# Side-chain substitutions in a minibinder against a PEP-CTERM protein

The surface covered by the starting binder combined a small hydrophobic patch with a border of acidic side chains. It belonged to the target, a PEP-CTERM protein-sorting domain-containing protein from Armatimonadota, and the binder was a 64-residue miniprotein with two helices. All structures and effects described here came from a structure prediction model, and binding was never measured.

Target sequence: MISSKWPLKGLAFAAMASFSALGSALTIDFYSTNVLTGPGIAAGVPVLSVTITDSAPDEVSVTVFNNAPSGTTQTVKTLWLNVDPYPASLRGGSGDSHVDSINWGATADTQGAPMGLTFDVKIEFKTGGPTRIPAQDSSVFTLTGSGLDESDFFTGTPQDADILGVAHVISTVGNEESVHLYAVPEPASIAGMLLGFGAIAARRARKKNSA

Starting binder sequence: SPMPEAMRRSLLSEIFLARRDLKRAKLNGAPGDEIRDLENPVRDLKRLSAEVKAMMRAEAAARQ

Structure prediction before any mutation:
């Protein structure tokens, strides 16, 4: 009855049965120390958080949280993200009142991010008084595409594979200037829980790359 | 934080590293067989992540 395939599937099922109802989400944090360019000195740790969740088949919901100190005017003007694989029929969906435009594909690439980085998605937010993303508040928009999954945004740029995204932050608390911040992956370490999964994946990758 | 969340986050980190290797190889003009070899771990890890995600969704639906 028992084969190596069956015990592994049984173990994965048992582990999944103990999982909570926490949704699948990806969070990308932008820190003030990760300056791509510009003189602004942004406040908040992180300065902003981007959370991507599956909201419906072929759809993700993106929440941009402005972690600026309450009562300040620091806000997010532009966000750039990549997606891999690039889904068929990628489109901007709905956006809340803070969103000015959602751009994808060649439009996002041609509008470019600083330092020659290219992205698949570019979101412009409104920057006027009550229309900007307030401090300690969020903007929400959606993206749709065939097979679109929140984990597909956890990818770098073609030019720098470590950069997940870029954010243009304006009216920064430190000096009221602007700055472009980049995001990198947060380190992850789950040594005890990953011995099975990590060992399998690493063994396959290392064997294939040995020369 | 809950163990399932940490498991998923770590799988996503592994997928990122595999994607990074693939993107760097493409940028450097690596030959097609090297590209295919680098695609395999991305595919395998995504399949595993999708299985974990499906099980979490099934558990959430059952708990109503």
């Amino acid at each position: 009855m028992i084969s190596s395939k069956w015990p592994l599937k049984g173990l994965a099922f048992a582990a999944m049965a103990s999982f909570s109802a926490l949704g699948s989400a990806l969070t990308i944090d932008f820190y003030s120390t990760n300056v791509l360019t510009g003189p602004g000195i942004a406040a908040g740790v992180p300065v902003l958080s981007v959370t991507i969740t599956d909201s419906a088949p072929d759809e993700v919901s993106v929440t941009v949280f402005n972690n600026a100190p309450s009562g300040t005017t620091q806000t997010v003007k532009t966000l750039w993200l990549n997606v891999d694989p690039y889904p068929a029929s990628l489109r901007g969906g709905s956006g809340d009142s803070h969103v000015d435009s959602i751009n994808w594909g060649a439009t996002a690439d041609t509008q470019g991010a600083p330092m020659g980085l290219t992205f698949d998605v570019k979101i412009e937010f409104k920057t006027g008084g009550p229309t900007r993303i307030p401090a300690q508040d969020s903007s929400v928009f959606t993206l749709t595409g065939s097979g679109l999954d929140e984990s597909d945004f956890f990818t770098g740029t073609p030019q720098d594979a470590d950069i997940l995204g870029v954010a243009h932050v304006i009216s920064t608390v430190g000096n009221e200037e602007s700055v472009h911040l980049y995001a990198v992956p947060e380190p992850a370490s789950i040594a005890g829980m990953l011995l099975g999964f990590g060992a399998i994946a690493a063994r396959r990758a290392r064997k294939k790359n040995s020369a | 934080s809950p163990m399932p969340e940490a498991m998923r986050r770590s799988l996503l980190s592994e997928i990122f590293l595999a994607r990074r290797d693939l993107k760097r190889a493409k940028l450097n003009g690596a030959p097609g067989d090297e590209i295919r070899d680098l695609e395999n771990p991305v595919r395998d890890l995504k399949r595993l992540s999708a299985e974990v995600k499906a099980m979490m969704r099934a558990e959430a639906a059952a708990r109503q």

The binder's first helix laid Leu12 and Phe16 on the patch around the target's Phe154, while arginines and lysines from both helices met the acidic border. This design served as the current lead at the outset, and each trial was made from and compared with the lead of the time.

## 1. Pro4 to Ser and Leu12 to Ser

Changing Pro4 to Ser and Leu12 to Ser, both in the first helix, was predicted to be harmful. Pro4 had only grazed target residues Ser18 to Ser20, whereas Leu12 had rested against the target's Ser151 and Phe154. The variant could not be placed reliably. A small, polar serine would cover an aromatic ring poorly, although the proline change may also have mattered.

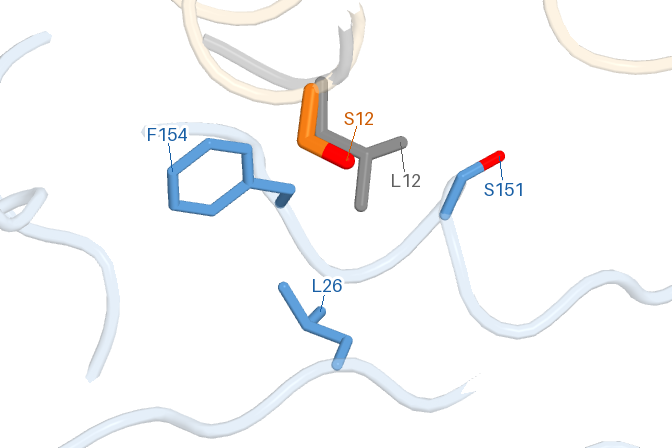
Leu12 to Ser, overlaid on the earlier pose, with the old side chain gray, the new one orange, and target residues Leu26, Ser151 and Phe154 blue. Each close-up shows one of several predicted models, with close polar atoms joined by dashes; the text follows the consensus of the predictions, so the two can differ.

## 2. Phe16 to Lys

With Phe16 changed to Lys in the first helix, predicted affinity fell. The ring had occupied the middle of the patch, touching the target's Phe154, Thr155, Asp162, Leu164 and Pro185. No dependable arrangement emerged for lysine, probably because it removed a broad nonpolar face and brought a charge into largely hydrophobic surroundings.

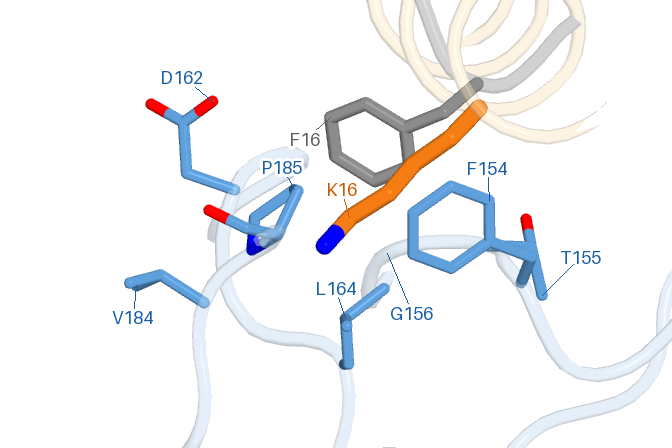
Phe16 to Lys, overlaid on the earlier pose, among target residues including Phe154, Leu164 and Pro185.

## 3. Lys23 to Met and Arg57 to Lys

A variant combining Lys23 to Met in the first helix with Arg57 to Lys in the second was predicted to bind more weakly. The original residues had formed salt bridges with the target's Asp84 and Asp54, respectively. Methionine has no charge to offer, and lysine has less reach than arginine. Either could have contributed, but the new contacts were uncertain.

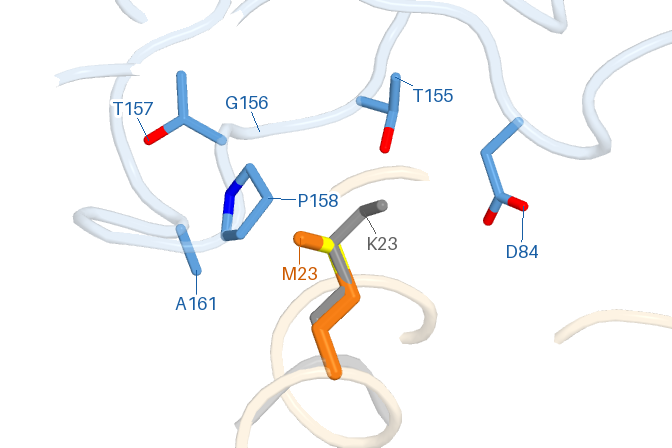
Lys23 to Met, with target residues Asp84, Thr155, Gly156 and Ala161.

## 4. Asp44 to Glu

The substitution of Asp44 to Glu in the second helix was predicted to be harmless, leaving the design about level with the current lead. Asp44 had no lasting contact with the target, which may explain why a longer side chain of the same charge mattered little. The variant's placement was unresolved, and the starting design remained the current lead.

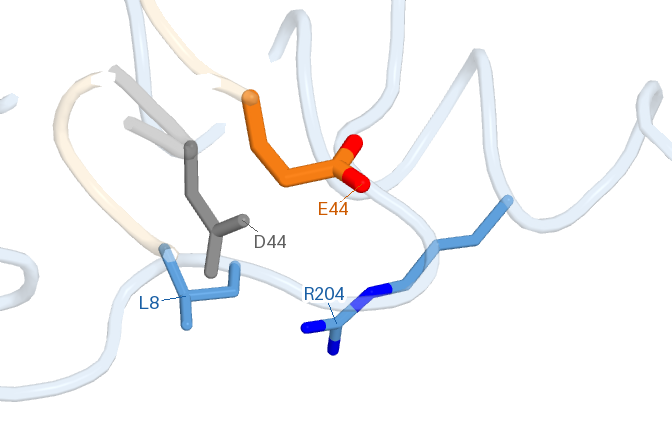
Asp44 to Glu, with target residues Leu8 and Arg204.

## 5. Phe16 to Tyr, Arg19 to Val and Arg20 to Tyr

Phe16 to Tyr, Arg19 to Val and Arg20 to Tyr, all in the first helix, made predicted binding weaker. Arg19 had hydrogen-bonded to the target backbone at Asp84, Ser151 and Phe154 and paired with Asp152. Arg20 had touched the target's Ala161 and paired with its Asp162. The substitutions removed both positive charges and added a hydroxyl to the central ring. The model settled on no clear complex, and the separate costs remained unknown.

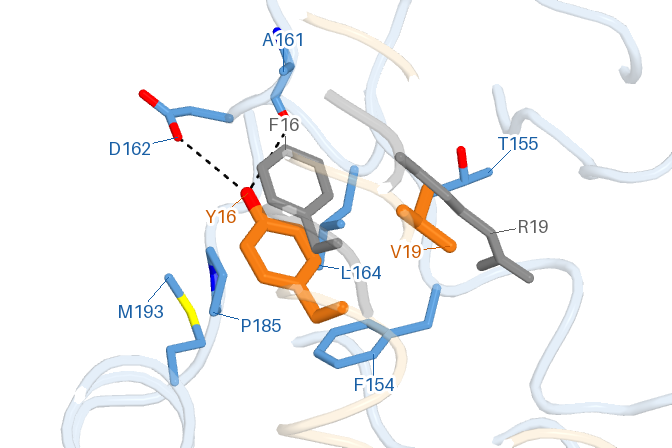
Phe16 to Tyr and Arg19 to Val, with target residues including Phe154, Thr155, Asp162 and Leu164.

## 6. Phe16 to Val, Met55 to Ser and Arg57 to Asn

After Phe16 to Val, Met55 to Ser and Arg57 to Asn, the design was less likely to bind, by the model. Valine was probably too short to span the patch, and asparagine could not preserve the salt bridge from Arg57 to the target's Asp54. Met55 had lain off the interface in the second helix, though serine there might have destabilized the helix. No trustworthy pose was available to check these ideas.

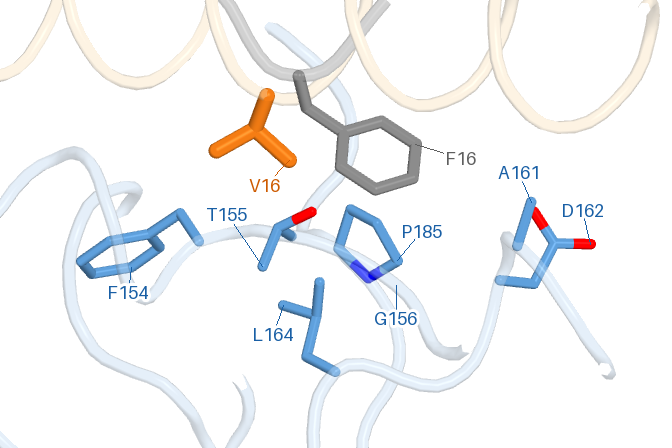
Phe16 to Val, with target residues Phe154, Thr155, Leu164 and Pro185.

## 7. Lys23 to Phe

On its own, Lys23 to Phe was predicted to be harmful. An aromatic ring could not replace the salt bridge to the target's Asp84, and the binder's position became doubtful. Together with the methionine variant in trial 3, this suggested that hydrophobic bulk was a poor exchange for positive charge here.

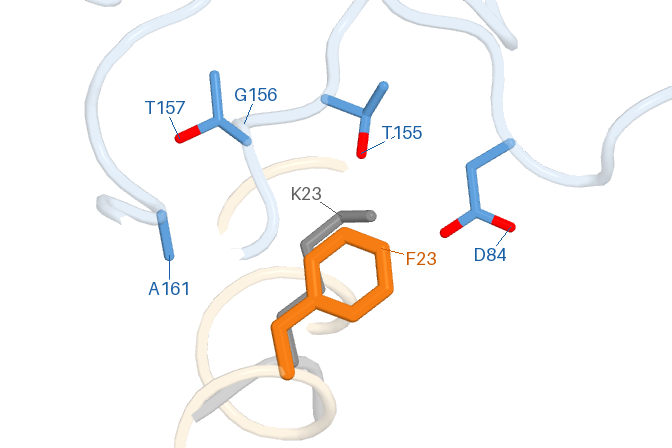
Lys23 to Phe, overlaid on the earlier pose, with target residues Asp84, Gly156 and Ala161.

## 8. Arg20 to Met, Lys46 to Arg and Lys53 to Asn

This trial combined Arg20 to Met, Lys46 to Arg and Lys53 to Asn, and predicted affinity fell. From the second helix, Lys46 had paired with the target's Asp152, and Lys53 with its Asp54, Asp149 and Glu150. Position 46 stayed positive, but positions 20 and 53 became neutral. Poorer charge matching was a plausible cause, although the variant's geometry was unclear.

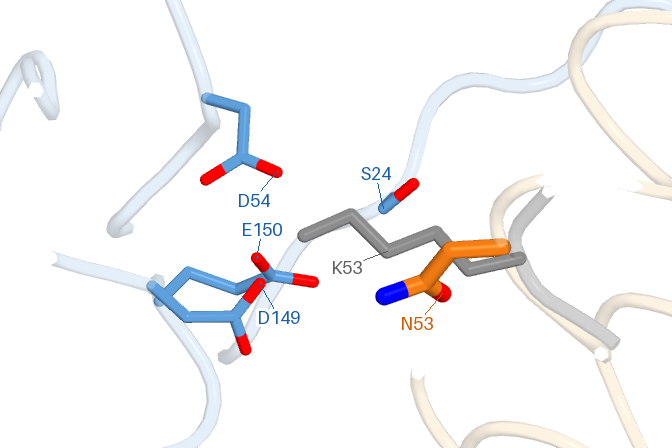
Lys53 to Asn, overlaid on the earlier pose, with target residues Ser24, Asp54, Asp149 and Glu150.

## 9. Arg8 to Trp, Glu14 to Gln and Arg63 to Gln

With Arg8 to Trp and Glu14 to Gln in the first helix, and Arg63 to Gln in the second, the design was predicted to bind far more tightly. It became the current lead, carrying all three forward.

Trp8 gave up a salt bridge with the target's Glu150 and instead lay against that residue, Ser24 and Ala25. Gln14 brushed the target's Met193 and Phe197, where glutamate had made no stable contact, and Gln63 lost a faint touch on the target's Ala21. The binder also shifted, bringing Arg19 against target Asp84 and Lys23 against target Ala161. A neutral amide may have suited the hydrophobic target helix better than a carboxylate, but no single substitution could be credited.

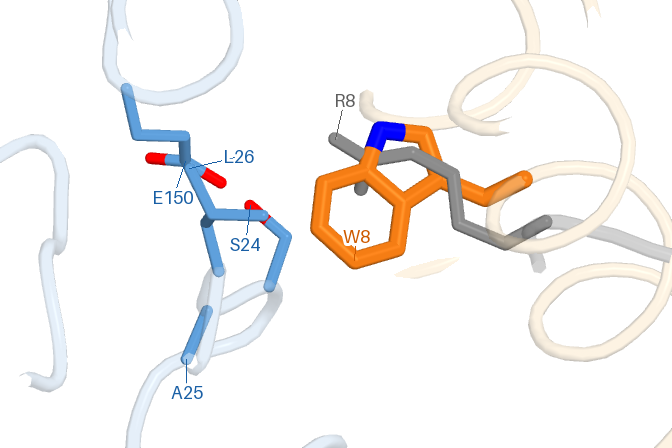
Arg8 to Trp, with the old binder overlaid on the new pose beside target residues Ser24, Ala25, Leu26 and Glu150.

## 10. Arg19 to Phe and Met56 to Phe

Changing Arg19 to Phe and Met56 to Phe made predicted binding much weaker. Arg19 had tied the binder to the target's backbone and Asp152, while Met56 in the second helix had leaned on the target's Ser24. A phenyl ring can form neither arginine's hydrogen bonds nor its salt bridge, and it may also have fitted poorly at position 56. The model found no convincing way to dock the variant.

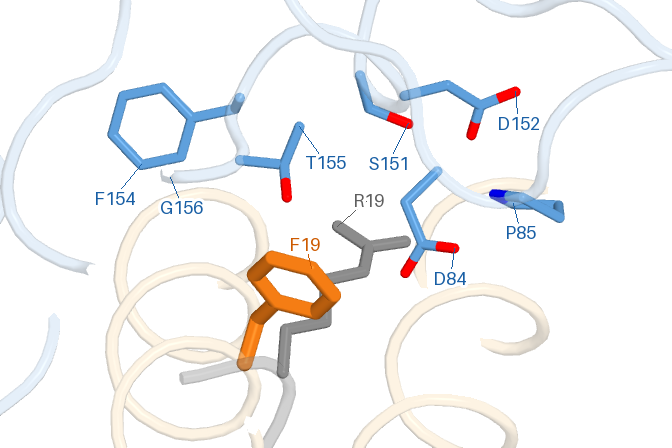
Arg19 to Phe, with target residues including Asp84, Ser151, Asp152 and Phe154.

## 11. Phe16 to Val, Glu51 to His and Lys53 to Gly

Together, Phe16 to Val, Glu51 to His and Lys53 to Gly were predicted to be very harmful. Glu51 in the second helix had made no persistent contact. The other changes shrank the central hydrophobic residue and removed salt bridges to the target's Asp54 and Asp149, and glycine may have loosened the helix too. These losses could explain why no reliable complex appeared.

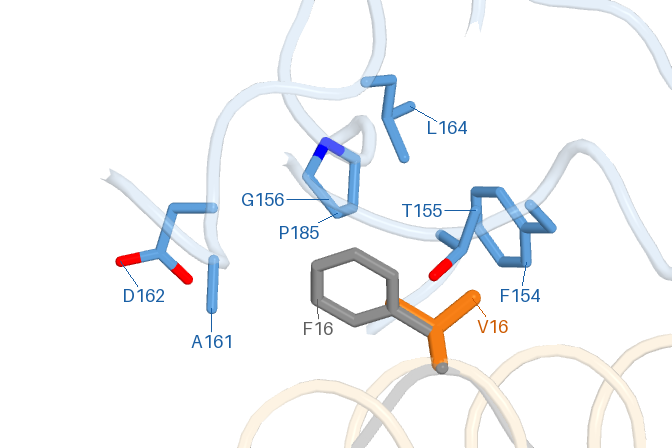
Phe16 to Val, overlaid on the earlier pose, with target residues Phe154, Leu164 and Pro185.

## 12. Lys23 to Gln and Leu27 to Glu

When Lys23 went to Gln and Leu27 to Glu in the first helix, predicted affinity fell sharply. Lys23 had paired with the target's Asp84 and lain along its Gly156 and Ala161, while Leu27 had skimmed the target's Pro158 and Gln159. The new contacts could not be established. Both substitutions made the binder more negative near an acidic surface, which was probably unfavorable.

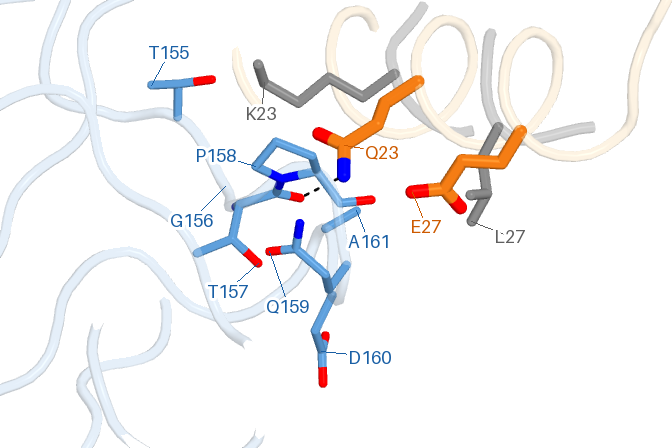
Lys23 to Gln and Leu27 to Glu, with target residues Thr155 through Ala161.

## 13. Leu12 to His and Glu51 to Arg

Leu12 to His with Glu51 to Arg left the design far less likely to bind, by the model. Like serine in trial 1, histidine put a more polar group where leucine had covered the target's Ser151 and Phe154, and the pose was again uncertain. This fitted a need for a nonpolar residue at position 12, though the charge reversal at position 51, off the interface, could not be excluded.

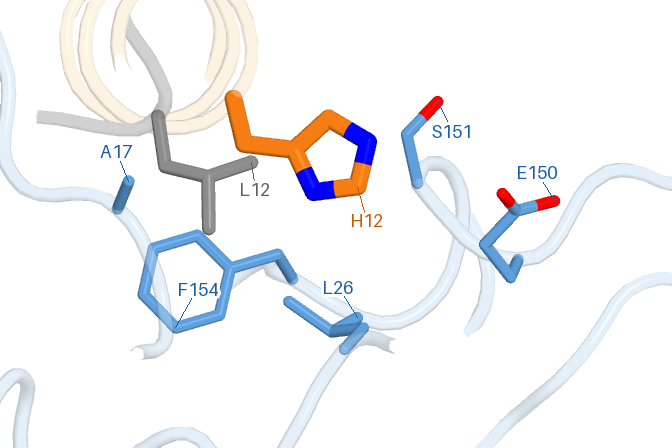
Leu12 to His, with target residues Leu26, Glu150, Ser151 and Phe154.

## 14. Gln14 to Met

The single substitution of Gln14 to Met was predicted to be harmful. Glutamine had lightly touched the target's Met193 and Phe197, whereas methionine settled against Phe197 as the binder moved. That hydrophobic contact looked reasonable and did not explain the result: closer local packing need not improve the whole complex.

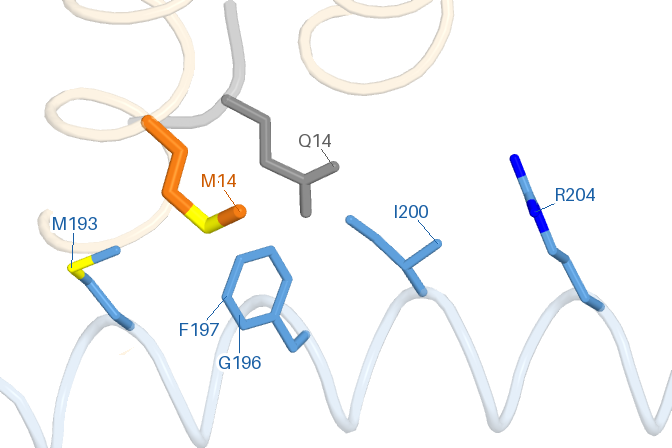
Gln14 to Met, with target residues including Met193, Phe197 and Ile200.

## 15. Met3 to Glu and Leu48 to Gln

With Met3 to Glu in the first helix and Leu48 to Gln in the second, predicted affinity rose, and this variant became the current lead. Met3 had grazed the target's Arg203, but Glu3 held no regular contact, nor did either residue at position 48. The pose shifted, and Lys46 came to rest on the target's Pro85. Direct contacts did not account for the gain. Polar residues may simply have suited these positions, and glutamate is often favorable near the start of a helix.

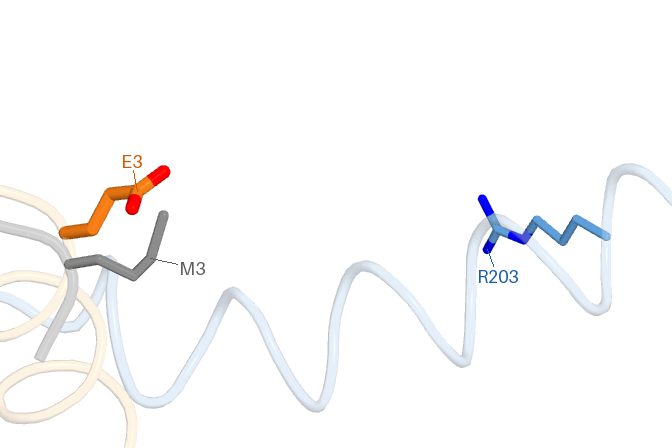
Met3 to Glu, with target residue Arg203.

## 16. Trp8 to Arg

Changing Trp8 to Arg, the starting residue, made predicted binding stronger, and the substitution was kept. Arginine retained contact with the target's Ser24, hydrogen-bonded to the backbone of its Ala25 and restored the salt bridge to its Glu150. As the binder adjusted, Lys46 left target Pro85 and gained a salt bridge with target Asp149, while Met56 parted from target Ser24.

Charge and hydrogen bonding appeared to suit this site better than aromatic bulk. The gain in trial 9 may therefore have come from the glutamines, although the binder had changed in between.

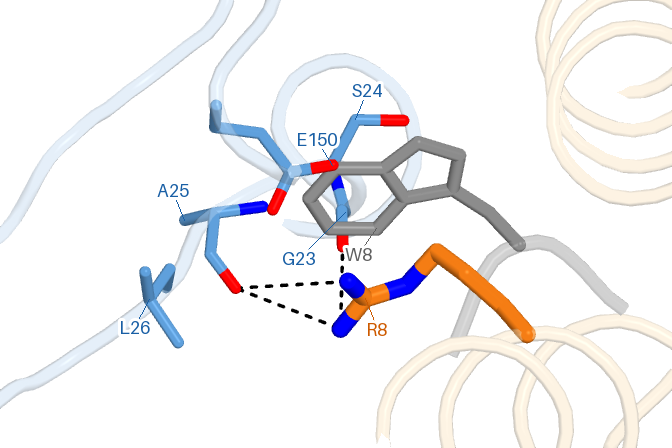
Trp8 to Arg, with target residues Ser24, Ala25 and Glu150.

## 17. Glu3 to His

The variant with Glu3 changed to His was predicted to bind more weakly and was not kept. The pose shifted, but neither side chain consistently reached the target, so contacts offered no explanation. Glutamate's negative charge may have stabilized the start of the helix in a way that histidine and methionine did not.

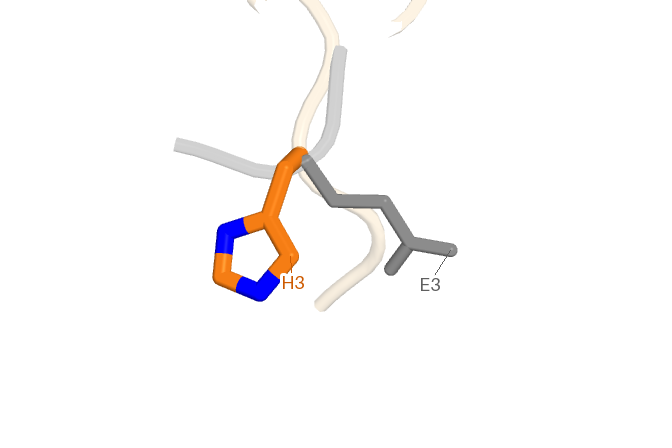
Glu3 to His, with the old binder overlaid on the new pose and no target residue near enough to show.

## The resulting design

The best design overall came from trial 16 and was predicted to bind far more tightly than the start. It carried Met3 to Glu, Glu14 to Gln, Leu48 to Gln and Arg63 to Gln.

Final binder sequence: SPEPEAMRRSLLSQIFLARRDLKRAKLNGAPGDEIRDLENPVRDLKRQSAEVKAMMRAEAAAQQ

Its interface was modelled with confidence and extended onto a target helix. There, binder residues Ser10 and Ser13 hydrogen-bonded to the target backbone at Phe197 and Ser189, respectively. Ser13 and Leu17 lay against the target's Met193, and Gln14 against its Phe197.

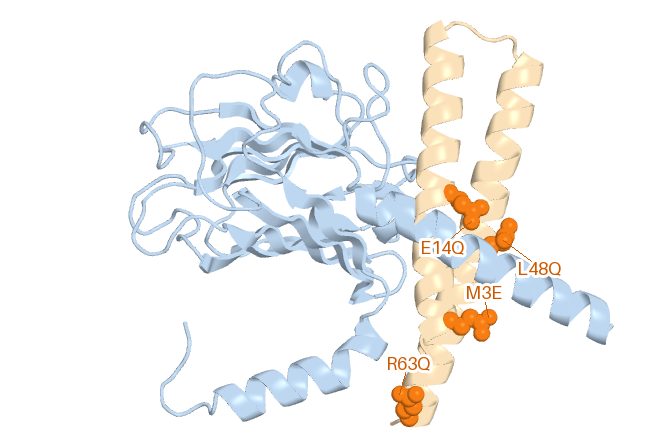
The whole final complex, with the target pale blue, the binder pale orange and side chains that differ from the start as orange spheres.

## What this target wants from a binder

The predictions favored a hydrophobic center, with leucine at binder position 12 and phenylalanine at 16 covering the patch around the target's Phe154. Around it they favored positive side chains facing the target's acids: Arg8 to Glu150, Arg19 and Lys46 to Asp152, Arg20 and Arg24 to Asp162, Lys23 to Asp84, and Lys53 to Asp54, Asp149 and Glu150. Arginine at positions 8 and 19 and lysine at 23 also supplied hydrogen bonds to the target backbone. Glutamine was preferred at position 14, beside the target helix, and glutamate at position 3, away from the interface.

The predictions argued against shrinking the hydrophobic center or making it polar, and against trading the surrounding charges for neutral or aromatic groups. Single substitutions supported the preferences at binder positions 3, 8, 14, 16 and 23, while the others rested on combined changes or modelled contacts alone.